# Substitutions in a minibinder against a DUF3053 domain-containing protein

Our target was a DUF3053 domain-containing protein from Enterobacterales: MLADIRSRWLLPVMMFFMALQLSACGDKDKEQRQAFIAFLQGLPQEGRQLPELSEPQKQSFGRYTQDYAVLTSFNQQLNQVLADSLTPMLDEVSRIHVPQDYINQRDSVRQTVSALNLVNQQVQNAKAQAENARRALKQTEDLQPVFDKIYGRIVVQPANAMITVGPASVAFAQMLVQIGDYLQAQGNQAIFNGANVQFRTQQQVDQYNNMLTELTGQQQKLFTQLKSQSLLTFAR

Our starting design was a 75-residue helical minibinder: SKEEILKEIRKEFKKGLKKVKNPQQRQDLRLLFPFELSFIAREHAQNPKNKEFVKQLYELDKEQNKQIDELAKKQ

In silico complex, binder last:
């Protein structure tokens, strides 16, 4: 009997506290949302740069730090994919100076191809995670268009760029391996003299030169895609 | 001329290095400069007269990677 009376009074008090919480959250929520909108509008309009939030900014943005985390989480995953795949391959490119180096480095380059082959799946998985997190966000009509513009630049455009960059990087790395395999297969019919290689037949020369021409084209394609896509912060 | 090529590459790299504030910007330098240097080196390596220039390009690549690594340690 006393428990029933106390329970009846507790429900109105709980509803009153919930109403106070909703009103306080609503006013504070609007202030935090406006601070977050201003922050997003102040970001650079080009590139993938996302500043770390200061502790005052985290307090100022409140729950909208979760909205920002959608962007930073994808950006960090993309940066890790590039560091684990493209950077090791580019390190091997820096070690290929003379024709013998295609042979000497081919096993190391071949190992980079495995990581490059995973790039598109890894990026698409990161994009899917970002899209799921984005759909779970509670954004009002004042925030949504501002956030969607940044989301397009940070998530959508880089993910779309990797659709072509991934296969281009695989093709480039595979051509490096193929040139090394070709030179190795010539055996004693290829004579290495520092910066030069001499072959027994013109057909061997023509094939080697064709492979080098293809390599140059693939390198230009990859470089152009890296420079002109939304993957870089500082284009040259 | 070959001297102008080296001078321009060093100038552009220094500009890029000054702009670097975070790991993403460091990665931009690591993606772009090796391709440019290796492309120029391969184009010039076909002429034996360019042997020293090609060596200079490879030494520049090595030095630039060291500078990026040193910057990463400061940041």
């Amino acid at each position: 009997m006393l428990a029933d009376i106390r329970s009846r009074w507790l429900l109105p008090v709980m509803m009153f506290f919930m109403a106070l919480q909703l009103s306080a959250c609503g006013d504070k929520d609007k202030e935090q949302r406006q601070a977050f909108i201003a922050f997003l509008q102040g970001l650079p309009q080009e590139g993938r740069q996302l500043p770390e939030l200061s502790e005052p900014q985290k307090q100022s943005f409140g729950r909208y730090t979760q909205d920002y985390a959608v962007l930073t989480s994808f950006n960090q995953q993309l940066n890790q994919v590039l560091a684990d795949s493209l950077t090791p391959m580019l390190d091997e490119v820096s070690r290929i100076h003379v024709p013998q180096d295609y042979i000497n480095q081919r096993d190391s380059v071949r190992q980079t191809v495995s990581a490059l082959n995973l790039v598109n799946q890894q990026v698409q998985n990161a994009k899917a995670q970002a899209e799921n997190a984005r759909r779970a966000l509670k954004q009002t009509e004042d925030l949504q268009p501002v956030f969607d513009k940044i989301y397009g630049r940070i998530v959508v455009q880089p993910a779309n760029a990797m659709i072509t960059v991934g296969p281009a990087s695989v093709a480039f790395a595979q051509m490096l391996v193929q040139i090394g395999d070709y030179l190795q297969a010539q055996g004693n019919q290829a004579i290495f003299n520092g910066a030069n290689v001499q072959f027994r037949t013109q057909q061997q020369v023509d094939q080697y030169n064709n492979m080098l021409t293809e390599l140059t084209g693939q390198q230009q394609k990859l470089f152009t895609q890296l420079k002109s896509q939304s993957l870089l912060t500082f284009a040259r | 001329s070959k001297e102008e090529i080296l001078k321009e590459i060093r100038k552009e790299f220094k500009k890029g290095l000054k702009k670097v504030k975070n790991p993403q910007q460091r990665q931009d330098l690591r993606l772009l400069f090796p391709f440019e240097l290796s492309f120029i080196a391969r184009e010039h390596a076909q002429n034996p007269k360019n042997k020293e220039f090609v060596k200079q390009l490879y030494e520049l690549d090595k030095e630039q990677n060291k500078q990026i690594d040193e910057l990463a340690k400061k940041q």

Let's begin with the site. The binder's second helix lay across target helices that offered hydrophobic residues, including Leu90, Phe172 and Phe223, beside the polar Gln219. Target loops around His97 and Leu232 to Phe234 flanked this patch. Every structure and binding change here came from a prediction model, and none was measured.

## Step 1: L31E

One would expect the L31E variant to bind the target more weakly than the starting design. Leu31, in the binder's second helix, had rested against the target's Leu86 and Leu90. Glutamate left the model without a reliable pose, plausibly because a charge is costly to bury among leucines. The start remained our incumbent, the best design so far.

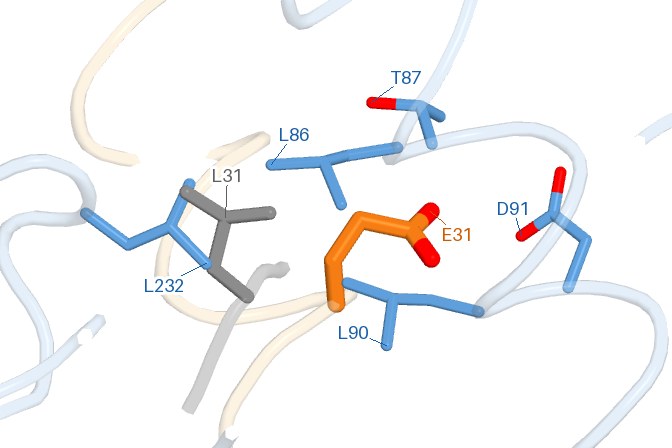
L31E is shown with the old side chain gray, the new one orange, and target residues including Leu86 and Leu90 blue. Here and below, any dashes link polar atoms that lie close in one sampled model; only those that persist from model to model count as bonds in the text.

## Step 2: F39L

With F39L, predicted binding moved upward. Leucine, in the second helix, touched the same target residues as phenylalanine had: Thr216, Gln219 and Gln220. Nearby, the binder's Phe35 reached target Val93 and its Glu43 hydrogen-bonded to target Gln220, although some other packing was lost. Perhaps removing the bulky ring let the helix settle differently. F39L was carried forward.

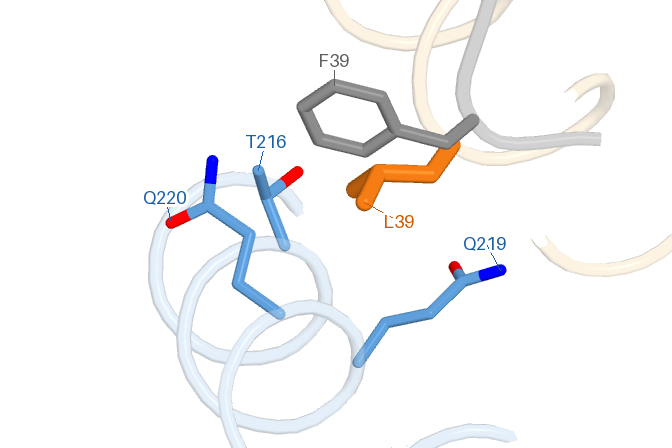
F39L is shown beside the target's Thr216, Gln219 and Gln220.

## Step 3: F35Q

The prediction classed F35Q as strongly affinity-reducing. Phe35, midway along the binder's second helix, had nestled among the target's Leu90, Val93, Phe172, Gln219, Leu222 and Phe223. The glutamine variant could not be placed with confidence. A polar amide was presumably a poor replacement for a ring in this largely hydrophobic pocket, and the incumbent stood.

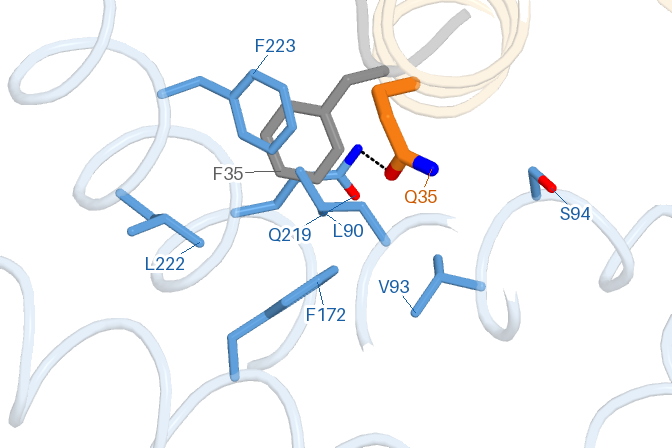
F35Q is shown among the target's Leu90, Val93, Phe172 and Phe223.

## Step 4: R42Y

Modelled binding under R42Y was severely impaired. The binder's Arg42, further along the same helix, had leaned on target Leu215 and hydrogen-bonded to target Gln219. Tyrosine gave no trustworthy pose. Arginine combines a flexible stem with a hydrogen-bonding tip, a reach that a rigid ring probably could not reproduce. Arginine stayed.

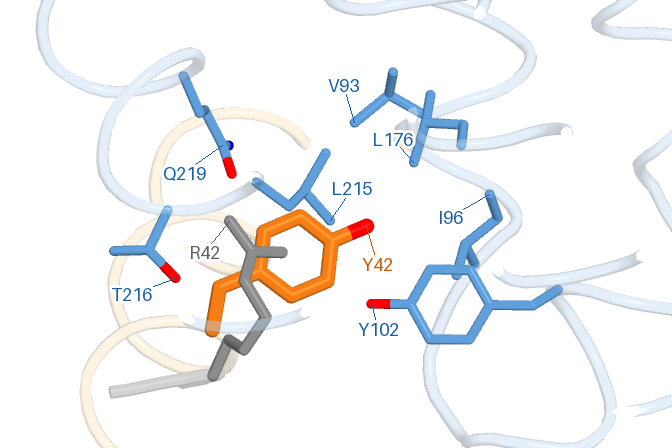
R42Y is shown near the target's Tyr102, Leu215 and Gln219.

## Step 5: L39A

The L39A mutant roughly preserved predicted binding. Alanine still touched the target's Gln219 but no longer its Thr216 or Gln220, and the binder's Glu43 lost its hydrogen bond to Gln220. Since alanine did about as well as leucine, the earlier gain may have owed more to removing phenylalanine than to leucine's own packing. The incumbent kept leucine.

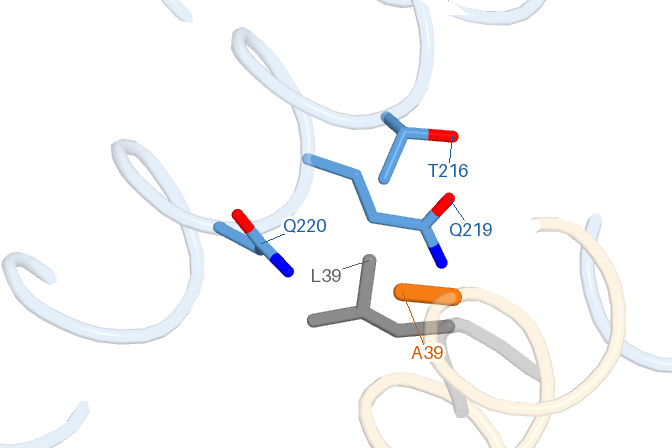
L39A is shown with the target's Thr216, Gln219 and Gln220.

## Step 6: G16V

For G16V, the computation gave essentially unaltered binding. Gly16, in the binder's first helix, had only grazed the target's Phe234. Valine lay against both Leu232 and Phe234 of that target loop, while the binder's Lys19 lost contact with Phe234. One contact may simply have displaced another, and the substitution was not retained.

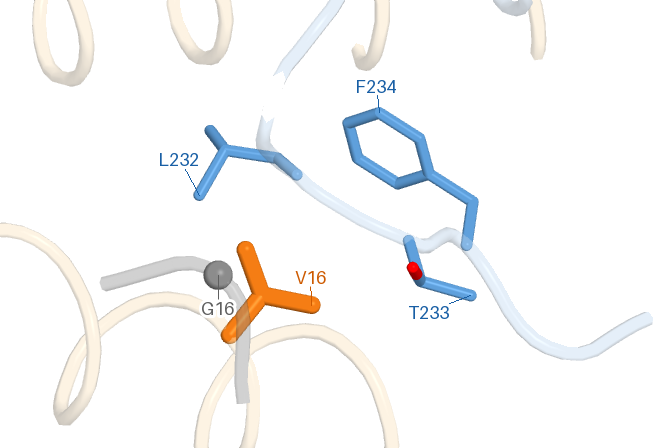
G16V is shown beside the target's Leu232, Thr233 and Phe234.

## Step 7: K19R

One would expect K19R to bind about as tightly as the incumbent. At this first-helix position, arginine rested on the target's Phe234 just as lysine had, with small packing changes elsewhere. Both side chains are long and positively charged, so the target's ring probably met much the same partner. Lysine remained.

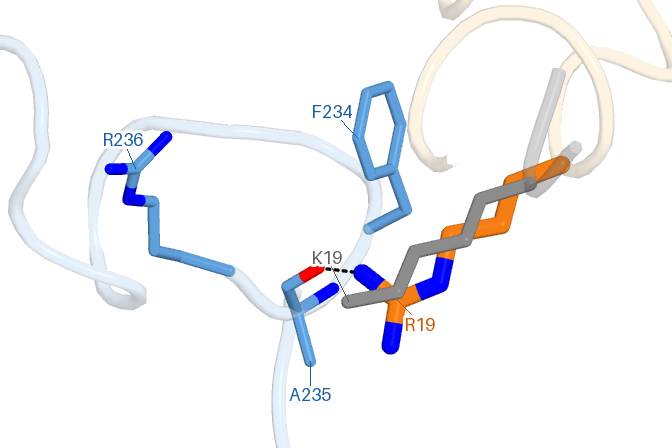
K19R is shown with the target's Phe234, Ala235 and Arg236.

## Step 8: F35P

With F35P, the predicted direction of binding was sharply downward. The binder's Phe35 had filled the target pocket between Leu90 and Phe223, and with proline no convincing pose emerged. Proline has little reach and lacks the backbone amide hydrogen a helix uses, so it may have both emptied the pocket and disturbed the helix. It was set aside.

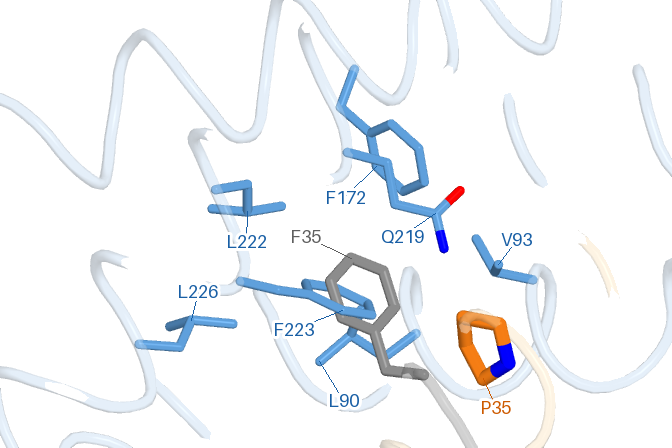
F35P is shown among the target's Leu90, Phe172, Leu222 and Phe223.

## Step 9: F35D

The model classed F35D as greatly affinity-reducing, leaving the incumbent in place. Again the ring's hydrophobic contacts gave way to an uncertain pose. Aspartate is short and charged, and would presumably have to shed its water to enter a pocket it could not fill.

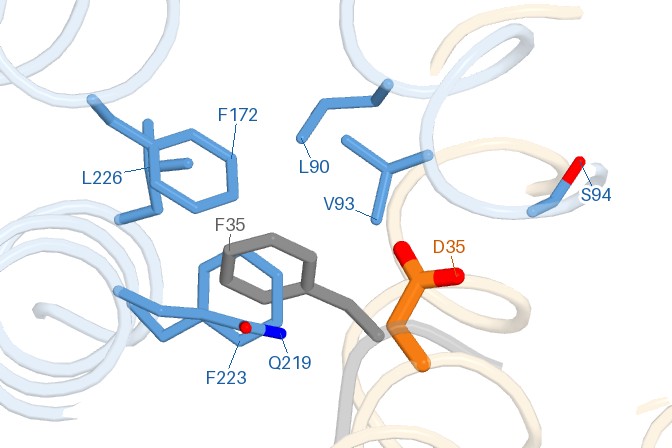
F35D is shown near the target's Val93, Phe172, Gln219 and Phe223.

## Step 10: D61E

Predicted binding under D61E was improved. Asp61, in the binder's third helix, had made no consistent target contact, whereas glutamate hydrogen-bonded to the target's His97. Notice that the charge stayed the same: the extra methylene apparently brought the carboxylate within reach of the loop. D61E joined F39L in the incumbent.

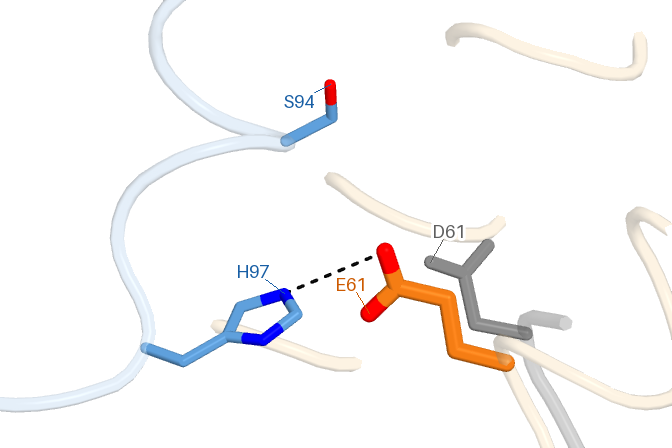
D61E is shown beside the target's Ser94 and His97.

## Step 11: L32M

In the L32M mutant, modelled binding was about preserved. Leu32, in the binder's second helix, had touched the target's Leu232, Phe234 and Ala235. Methionine gave up Ala235 and extended to the target's Phe223 and Leu226. Those wider contacts brought no clear benefit, suggesting that either hydrophobic side chain would serve. Leucine was kept.

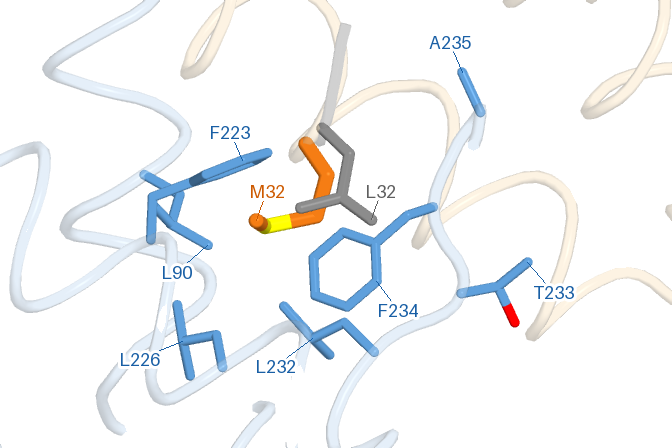
L32M is shown among the target's Phe223, Leu226, Leu232 and Phe234.

## Step 12: F35V

For F35V, the computation gave much weaker binding. Valine kept the backbone hydrogen bond to the target's Gln219 and still touched its Leu90 and Phe223, but fell short of Val93, Phe172 and Leu222. Hydrogen bonds from binder Ser38 to target Gln219 and from binder Arg42 to target Tyr102 also disappeared. Hydrophobicity alone seemed insufficient without the ring's size and shape, and phenylalanine stayed.

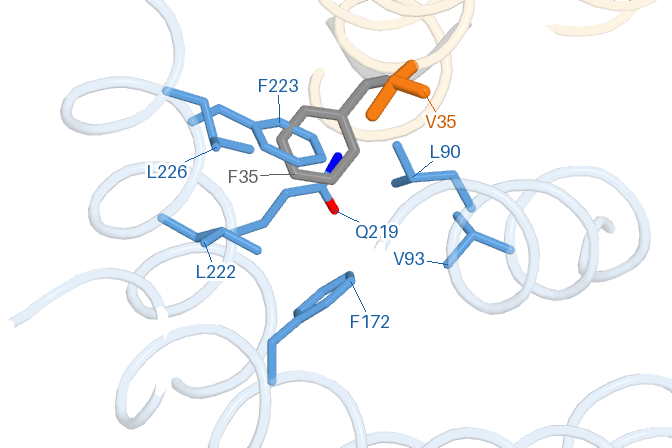
F35V is shown with the target's Leu90, Val93, Phe172 and Phe223.

## Step 13: Y58Q

One would expect Y58Q to bind roughly as tightly as the incumbent. Tyr58, in the binder's third helix, had lain against the target's His97 and hydrogen-bonded to its backbone, while glutamine made no lasting contact. The contacts did not explain why that loss cost so little. The incumbent retained tyrosine.

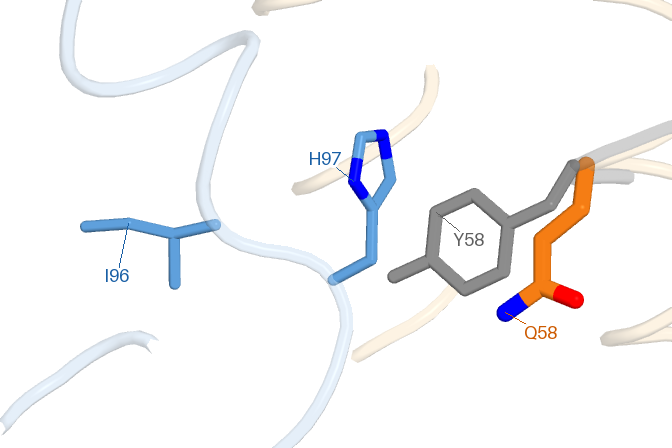
Y58Q is shown beside the target's Ile96 and His97.

## Step 14: P34N

With P34N, predicted binding moved sharply upward. Both residues touched the target's Ser94, so the local contact offered little explanation. Elsewhere, the binder's Glu12 and Leu32 reached target Arg236 and its Phe35 reached target Leu226, while some packing on target Thr216 and Thr233 was lost. Removing a proline from the second helix may have relaxed the backbone right beside Phe35. P34N was carried forward.

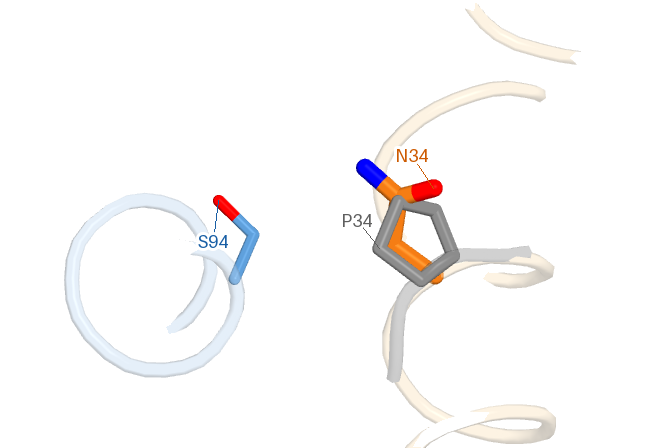
P34N is shown next to the target's Ser94.

## Step 15: L31K

The prediction classed L31K as strongly affinity-reducing. In the incumbent, Leu31 sat against the target's Thr87, Leu90 and Asp91. Lysine still touched Leu90 and formed a salt bridge with Asp91, but the pose shifted, and the binder's Asp28 lost its hold on target Leu232 and the Thr233 backbone. With glutamate also unfavorable here, the position appeared to prefer a nonpolar side chain to either charge. Leucine stayed.

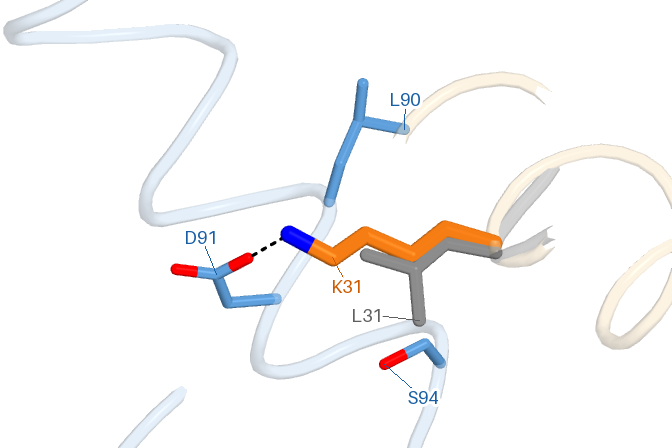
L31K is shown with the old binder laid onto the new pose, near the target's Leu90, Asp91 and Ser94.

## P34N+F39L+D61E

The best design overall was P34N+F39L+D61E, with a confidently modelled interface and predicted binding far better than the start's.

Its sequence was: SKEEILKEIRKEFKKGLKKVKNPQQRQDLRLLFNFELSLIAREHAQNPKNKEFVKQLYELEKEQNKQIDELAKKQ

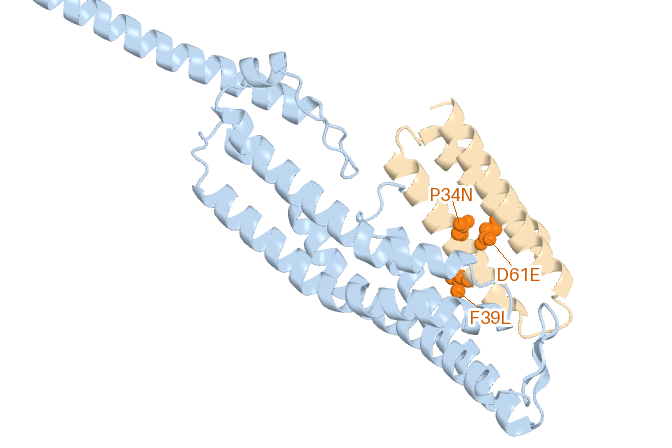
The whole final complex is shown with the target pale blue, the binder pale orange, and side chains that differ from the start as orange spheres.

So what did this target want from a binder? The predictions favored an interface carried by the second helix: a large aromatic ring at binder position 35 for the hydrophobic pocket, a nonpolar leucine at 31 against target Leu90, and a long, hydrogen-bonding arginine at 42 for target Tyr102 and Gln219.

Around that core, they favored asparagine over proline at binder position 34, something smaller than phenylalanine at 39, and glutamate at 61 to reach target His97. Binder positions 16, 19, 32 and 58 tolerated the substitution tried at each. The things to avoid, by these predictions, were a charge at 31, a smaller or polar residue at 35, tyrosine at 42, and proline in the middle of the binding helix.